The starting design was an 83-residue helical minibinder directed against 4-carboxymuconolactone decarboxylase from Nocardioidaceae. All structures and effects of sequence changes described here were inferred by computation rather than measured.

Target sequence: MSVLSDLESSDDPTVRQGLATRRAVLGEAYVRRTLEREAGPGDEQQHLLTGQVWGTLWNREALDRRSRSLVTIALLVAGGHGDELEAHVLGGLRNGLTAEEITEVAIHCGAYCGAPVGLAGMRRVKAALARAATTA

Starting design: SEGLLMYAAYYLQNIEFESEKDIEYFAKDVNSDLDSAAKLMEEAYKEVLKNLKSEEEKERLKKRAEKMAKYMKKAIEKREAKQ

Folding the sequences together gives this model.
């Protein structure tokens, strides 16, 4: 049984809604690549994450998905989480962000979090955007 | 939109198309029916081709686009056969 199948069939409606929100933000390709794997010990973390982050936090109305994507990208730059940063860059593009807006977030983070942090984040932002065939 | 075009360009260059089901996933990801998704992918193909420098890269893109077009046609035919 895959992690993805277990989430799809969860008896917790918040987890099921969380998976739907995760798909809407990051896309089906990302969700399948990340979660279509054999379930095992420790994957309870995916159920907690899906319910709490995606089923609850991302559905709060004070910020729309576009604004939450900008905040999330900034946090991933600041935290140095390059793999998740690239996923959210691509997710942001499908949810109304432009390449210019996303690069601006990395610039902003450089000013507030220190230049090495911002430059490392910008390299990962540029890597994701380059895979999306924009002008270099 | 610009973001959706870039996402389609990412999809074309990085995601393997192995069946008609992958077309359905793409259409979902761009919030489009199959016909609109096909048009978006054609536009993305043209934009990616303009940015590529080498003939090897262009040929690789053409082969990927042909594979996607094959499955896109099959998905559309399957939908029409059910009508």
């Amino acid at each position: 049984m895959s992690v993805l199948s277990d989430l799809e069939s969860s008896d917790d409606p918040t987890v099921r809604q969380g998976l739907a929100t995760r798909r809407a933000v990051l896309g089906e390709a990302y969700v399948r690549r990340t979660l279509e794997r054999e379930a095992g010990p420790g994957d309870e973390q995916q159920h907690l994450l899906t319910g709490q982050v995606w089923g609850t936090l991302w559905n709060r109305e004070a910020l729309d998905r576009r604004s939450r994507s900008l905040v999330t990208i900034a946090l991933l730059v600041a935290g140095g989480h390059g793999d998740e940063l690239e996923a959210h860059v691509l997710g942001g593009l499908r949810n109304g962000l432009t390449a210019e807006e996303i690069t601006e977030v990395a610039i902003h983070c450089g000013a507030y979090c220190g230049a090495p942090v911002g430059l490392a984040g910008m390299r990962r932002v540029k890597a994701a955007l380059a895979r999306a065939a924009t002008t270099a | 939109s610009e973001g959706l075009l870039m996402y389609a360009a990412y999809y074309l260059q990085n995601i393997e198309f192995e069946s008609e089901k992958d077309i359905e996933y793409f259409a979902k990801d761009v919030n489009s029916d199959l016909d609109s998704a096909a048009k978006l992918m054609e536009e993305a193909y043209k934009e990616v081709l303009k940015n590529l420098k080498s003939e090897e890269e262009k040929e690789r893109l053409k082969k990927r686009a042909e594979k996607m077009a094959k499955y896109m046609k099959k998905a559309i035919e399957k939908r029409e056969a059910k009508q």

The binder's first helix lay across the target, with L4 and Y7 against target R94, M6 against target L93, A99 and A132, and Y10 against target L90, R131 and A132. Binder Q13 and N14 hydrogen-bonded to the backbone of target R131, while Y11 and the loop residue I15 rested on target A29. From the second helix, Y25 met target E28 and R32, and D29 engaged target G27, E28, A29 and R94. Each subsequent design introduced binder mutations into the parent sequence, meaning the best design up to that point.

For binding to the target, Q13R was predicted to be beneficial. Glutamine had hydrogen-bonded to the backbone of target R131, whereas arginine reached the backbone of target A130 and A133. Its longer side chain, rich in hydrogen-bond donors, probably suited the carbonyls exposed where that target helix ends. Binder V48 also gained packing against target T134, and Q13R entered the parent sequence.

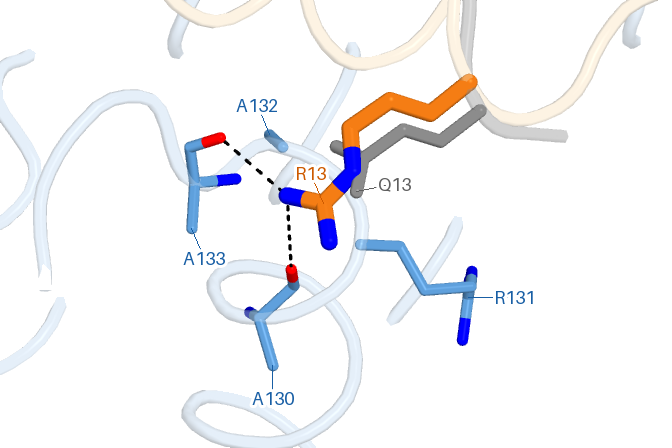
Q13R beside target A130 to A133, with the old side chain in gray, the new one in orange and target residues in blue. These views use one predicted model apiece and draw its polar contacts as dashes; the discussion ignores those that don't recur across predictions.

Against this parent, N14M likely tied on predicted binding. Methionine packed on target R131 but could not supply asparagine's hydrogen bond to its backbone. Binder R13 also lost its bond to target A130, and E2 its contact with target T98. The nonpolar packing may have offset these losses, and the mutation was not retained.

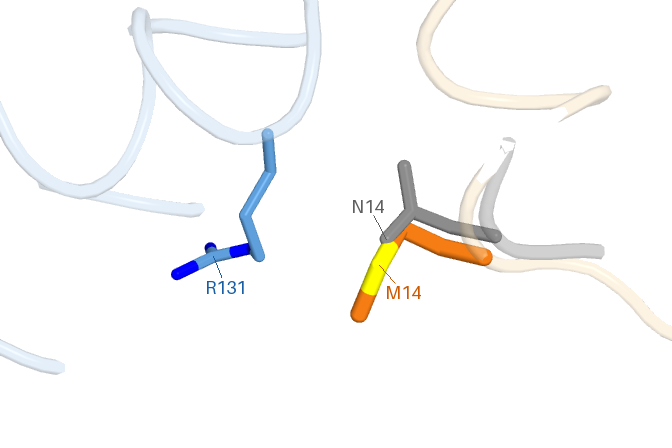
N14M beside target R131.

With L4A/L5V/I15L, predicted recognition of the target deteriorated. Alanine gave up the packing of L4 on target R94 and only grazed target L93, while position 5 remained marginal against target T134. Leucine at position 15 brushed target A29 and R33, where isoleucine had packed on A29. Looser packing was a plausible cause, although no single mutation could be blamed.

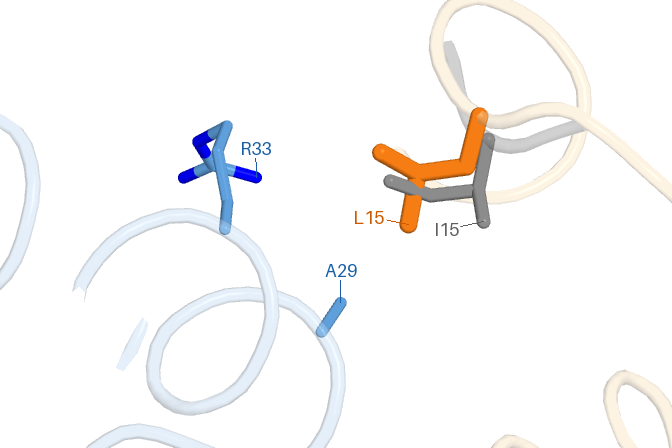
I15L beside target A29 and R33.

L34I was expected to leave binding about as it was. Neither side chain at this third-helix position made steady contact with the target, so exchanging the two isomers presumably mattered little. The parent kept leucine.

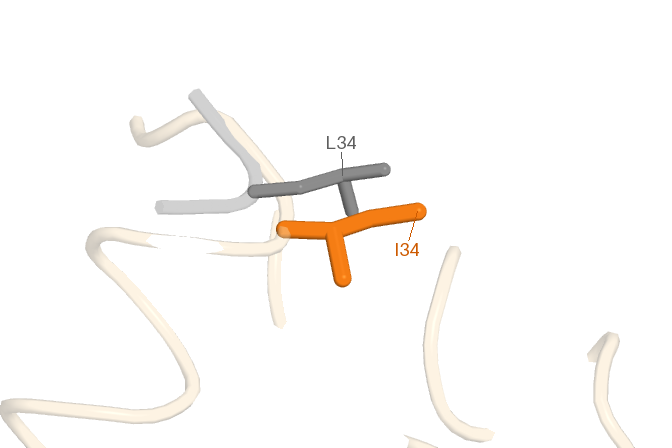
L34I, with no target residue close enough to be drawn.

Versus the parent sequence, Y10K was predicted to bind far worse, and no reliable bound arrangement emerged. The tyrosine ring had covered target L90, R131 and A132. Lysine lacks that broad face and would bring a positive charge near the target's arginine, either of which could have undermined the interface.

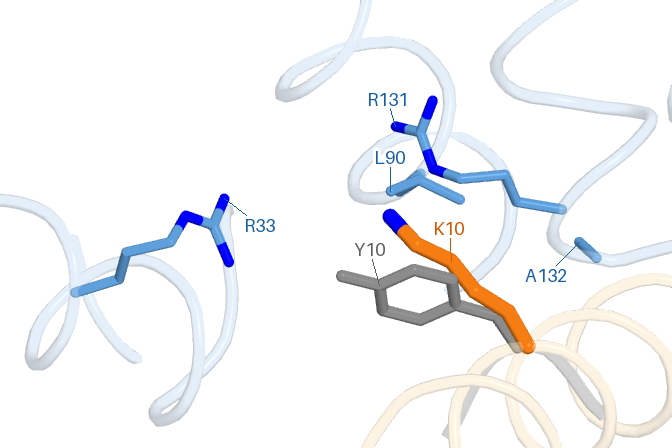
Y10K laid onto the earlier design's pose, near target R33, L90, R131 and A132.

For predicted binding, L5I/M6Q/Y10T was very harmful, again leaving the binder's placement uncertain. L5 had only brushed target T134, but M6 and Y10 had together covered target L90, L93, A99, R131 and A132. A polar glutamine and a short threonine were probably poor partners for this largely nonpolar surface, though their effects were not separated.

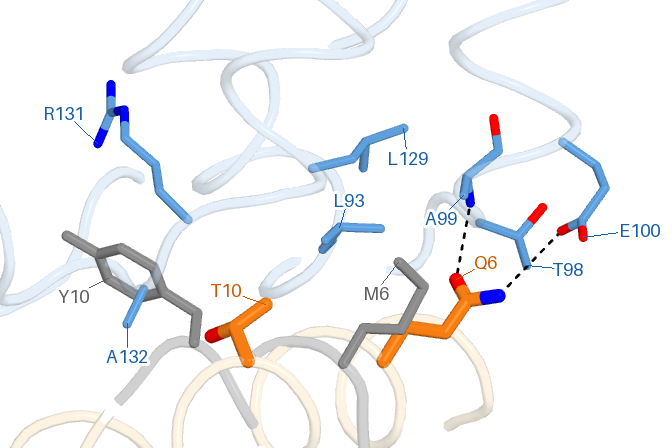
M6Q and Y10T near target L93, A99, L129, R131 and A132.

Against the parent, G3Y likely lost by a wide margin on predicted binding and yielded no dependable complex. Glycine had sat just within reach of target L93 and L97. Its sparse contacts may have reflected a lack of room, in which case an aromatic ring would have kept the first helix from seating.

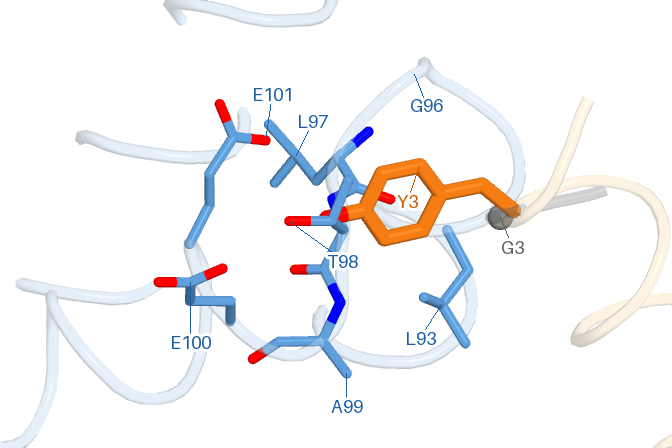
G3Y laid onto the earlier design's pose, near target L93, G96, L97, T98 and A99.

When I15A was made, modelled recognition of the target deteriorated. Isoleucine had packed on target A29, whereas alanine made no steady contact. A lone methyl group apparently could not span the gap from the binder's loop.

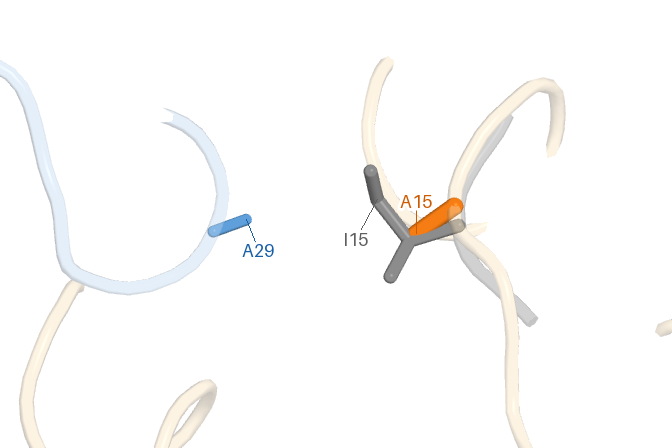
I15A beside target A29.

L4Y was expected to weaken binding. Tyrosine packed on target R94 just as leucine had, so the contacts did not explain the decline.

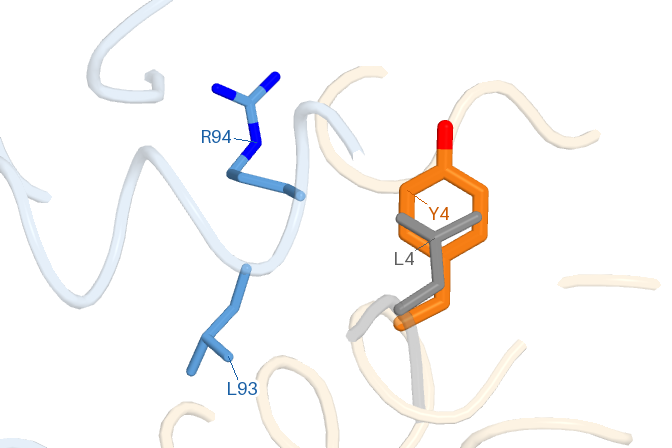
L4Y beside target L93 and R94.

Versus the parent sequence, L5R/D29E/V48R was computed to bind far worse, with no well-defined pose. D29 had packed on target G27 and E28, bonded to the E28 backbone and used its own backbone to bond to target R94. Glutamate preserves the charge, but its extra methylene could have disturbed this close fit. The two arginines also replaced nonpolar residues near target T134, so the cause remained unresolved.

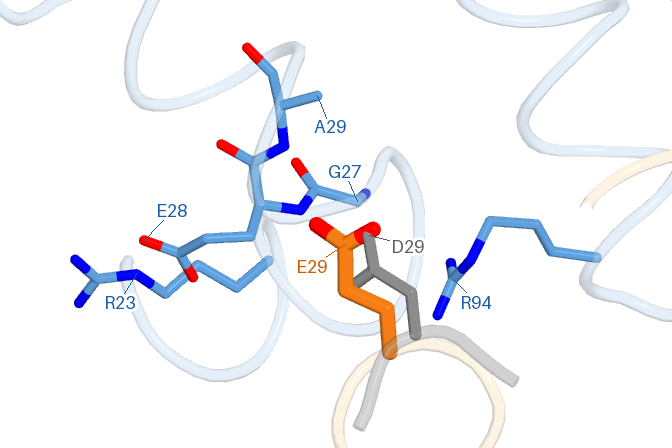
D29E laid onto the earlier design's pose, near target R23, G27, E28, A29 and R94.

For binding to the target, E2M was predicted to be harmful. Glutamate had packed on target T98, and methionine made no steady contact. That loss was at most a partial explanation, since the same contact had disappeared with N14M at no clear cost.

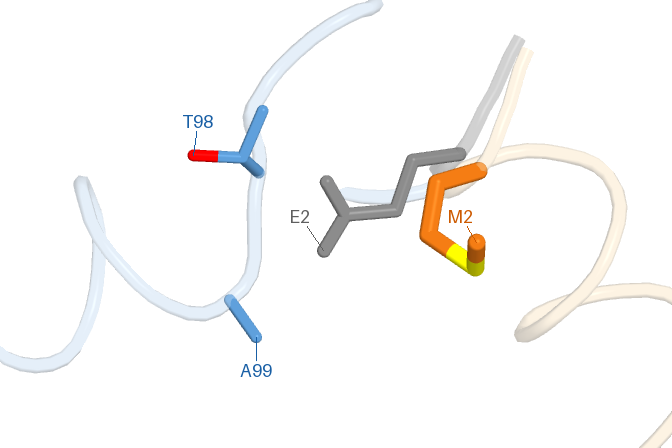
E2M near target T98 and A99.

Against the parent, N51L/E66D/M68F likely won on predicted binding. In the third helix, N51 had bonded to the backbone of target T134 and packed on target T135 and A136; leucine instead packed on target A133 and T135. Binder E47 gained hydrogen bonds to target T135 and the A136 backbone, along with packing on A136, while the contacts of E2 with target T98 and V48 with target T134 were lost. Positions 66 and 68, in the fourth helix, made no steady target contact before or after. A better fit to the target's C-terminal tail was plausible, but indirect effects from the fourth helix could not be excluded. All three mutations were carried forward.

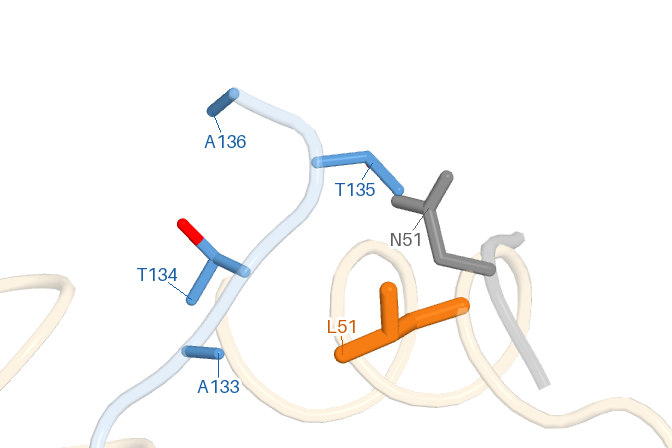
N51L beside target A133, T134, T135 and A136.

When N14M was introduced into this new parent, predicted recognition improved. Methionine again kept the packing on target R131 without the backbone hydrogen bond. This time binder R13 took up a bond to that backbone in place of its bond to target A130, while L5 packed on target T134 and A9 on target A132. E47 lost its hydrogen bonds to the tail. Closer seating of the first helix may explain why a previously neutral mutation helped in this background, and N14M joined the parent sequence.

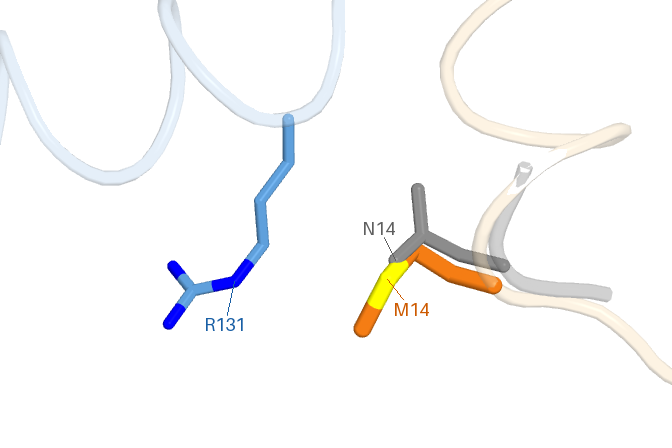
N14M beside target R131.

L4S/M6I/Y25A was expected to weaken binding greatly, and the binder could not be placed reliably. L4 by now only skimmed target L93 and R94, but M6 still packed on target L93, A99 and A132, and Y25 on target E28 and R32. The branched isoleucine may have lacked methionine's reach and flexibility, while alanine removed an aromatic surface from the second helix. Their individual contributions were unknown.

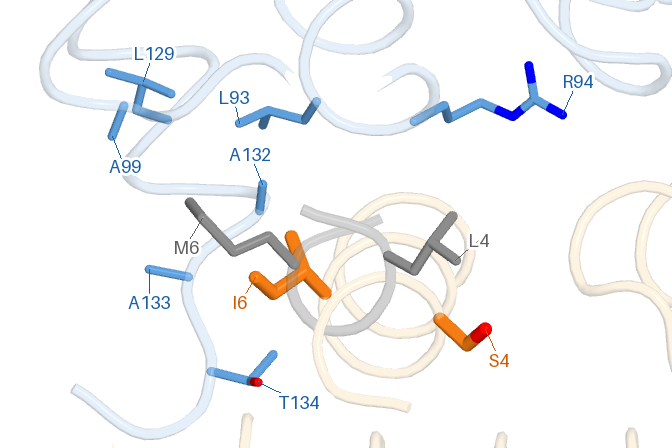
M6I and L4S near target L93, R94, A99, L129 and A132.

Versus the parent sequence, Y10W/Y11N/I15L was predicted to bind far worse and gave no convincing bound structure. Tryptophan may have been too bulky for the site that Y10 occupied among target L90, R131 and A132. However, the other mutations altered both Y11 and I15, which had packed on target A29, so this design did not by itself rule out tryptophan.

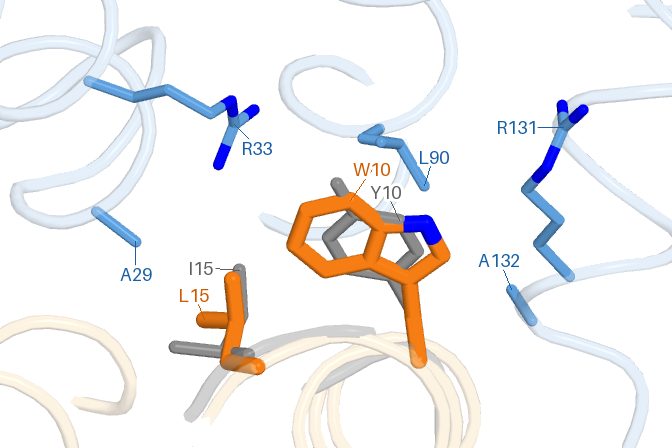
Y10W and I15L laid onto the earlier design's pose, near target A29, R33, L90, R131 and A132.

For predicted binding, L5V was harmful. Leucine had packed on target T134, which the shorter valine only grazed, and binder L51 lost contact with target A136. New packing of R13 on target A133 and hydrogen bonds from E47 to target T135 apparently did not compensate. Valine's lower helix propensity may also have contributed.

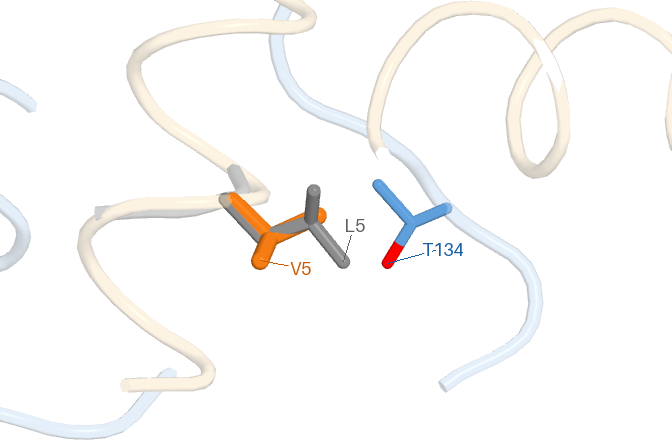
L5V beside target T134.

The best design overall therefore carried Q13R/N14M/N51L/E66D/M68F. It had a confidently modelled interface and was predicted to bind far better than the starting design.

Final design: SEGLLMYAAYYLRMIEFESEKDIEYFAKDVNSDLDSAAKLMEEAYKEVLKLLKSEEEKERLKKRADKFAKYMKKAIEKREAKQ

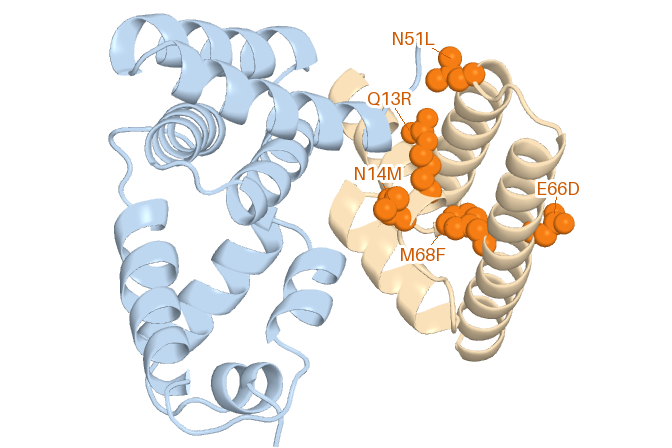
The final complex, with the target in pale blue, the binder in pale orange and side chains that differ from the start as orange spheres.

For this target, the predictions favored a first helix with a close nonpolar fit: flexible M6 against target L93, A99 and A132, aromatic Y10 against target L90, R131 and A132, and Y7 against target R94. Position 13 benefited from a long hydrogen-bond donor directed at the backbone around target R131 and A133. Methionine at position 14 added to this only once N51L/E66D/M68F was present. Leucines at binder positions 5 and 51 covered the target's tail, assisted by E47. Around target G27 to R32, the favored design retained the rings of Y11 and Y25, the branched I15 and the short, hydrogen-bonding D29, although only I15 among these was tested alone.

The predictions argued against bulk at position 3, lysine at position 10, tyrosine at position 4, methionine at position 2, and shorter side chains at positions 5 and 15. Every design that replaced M6, Y10, Y25 or D29 was predicted to bind far worse, mostly in combination with other mutations, which made these residues prudent ones to preserve.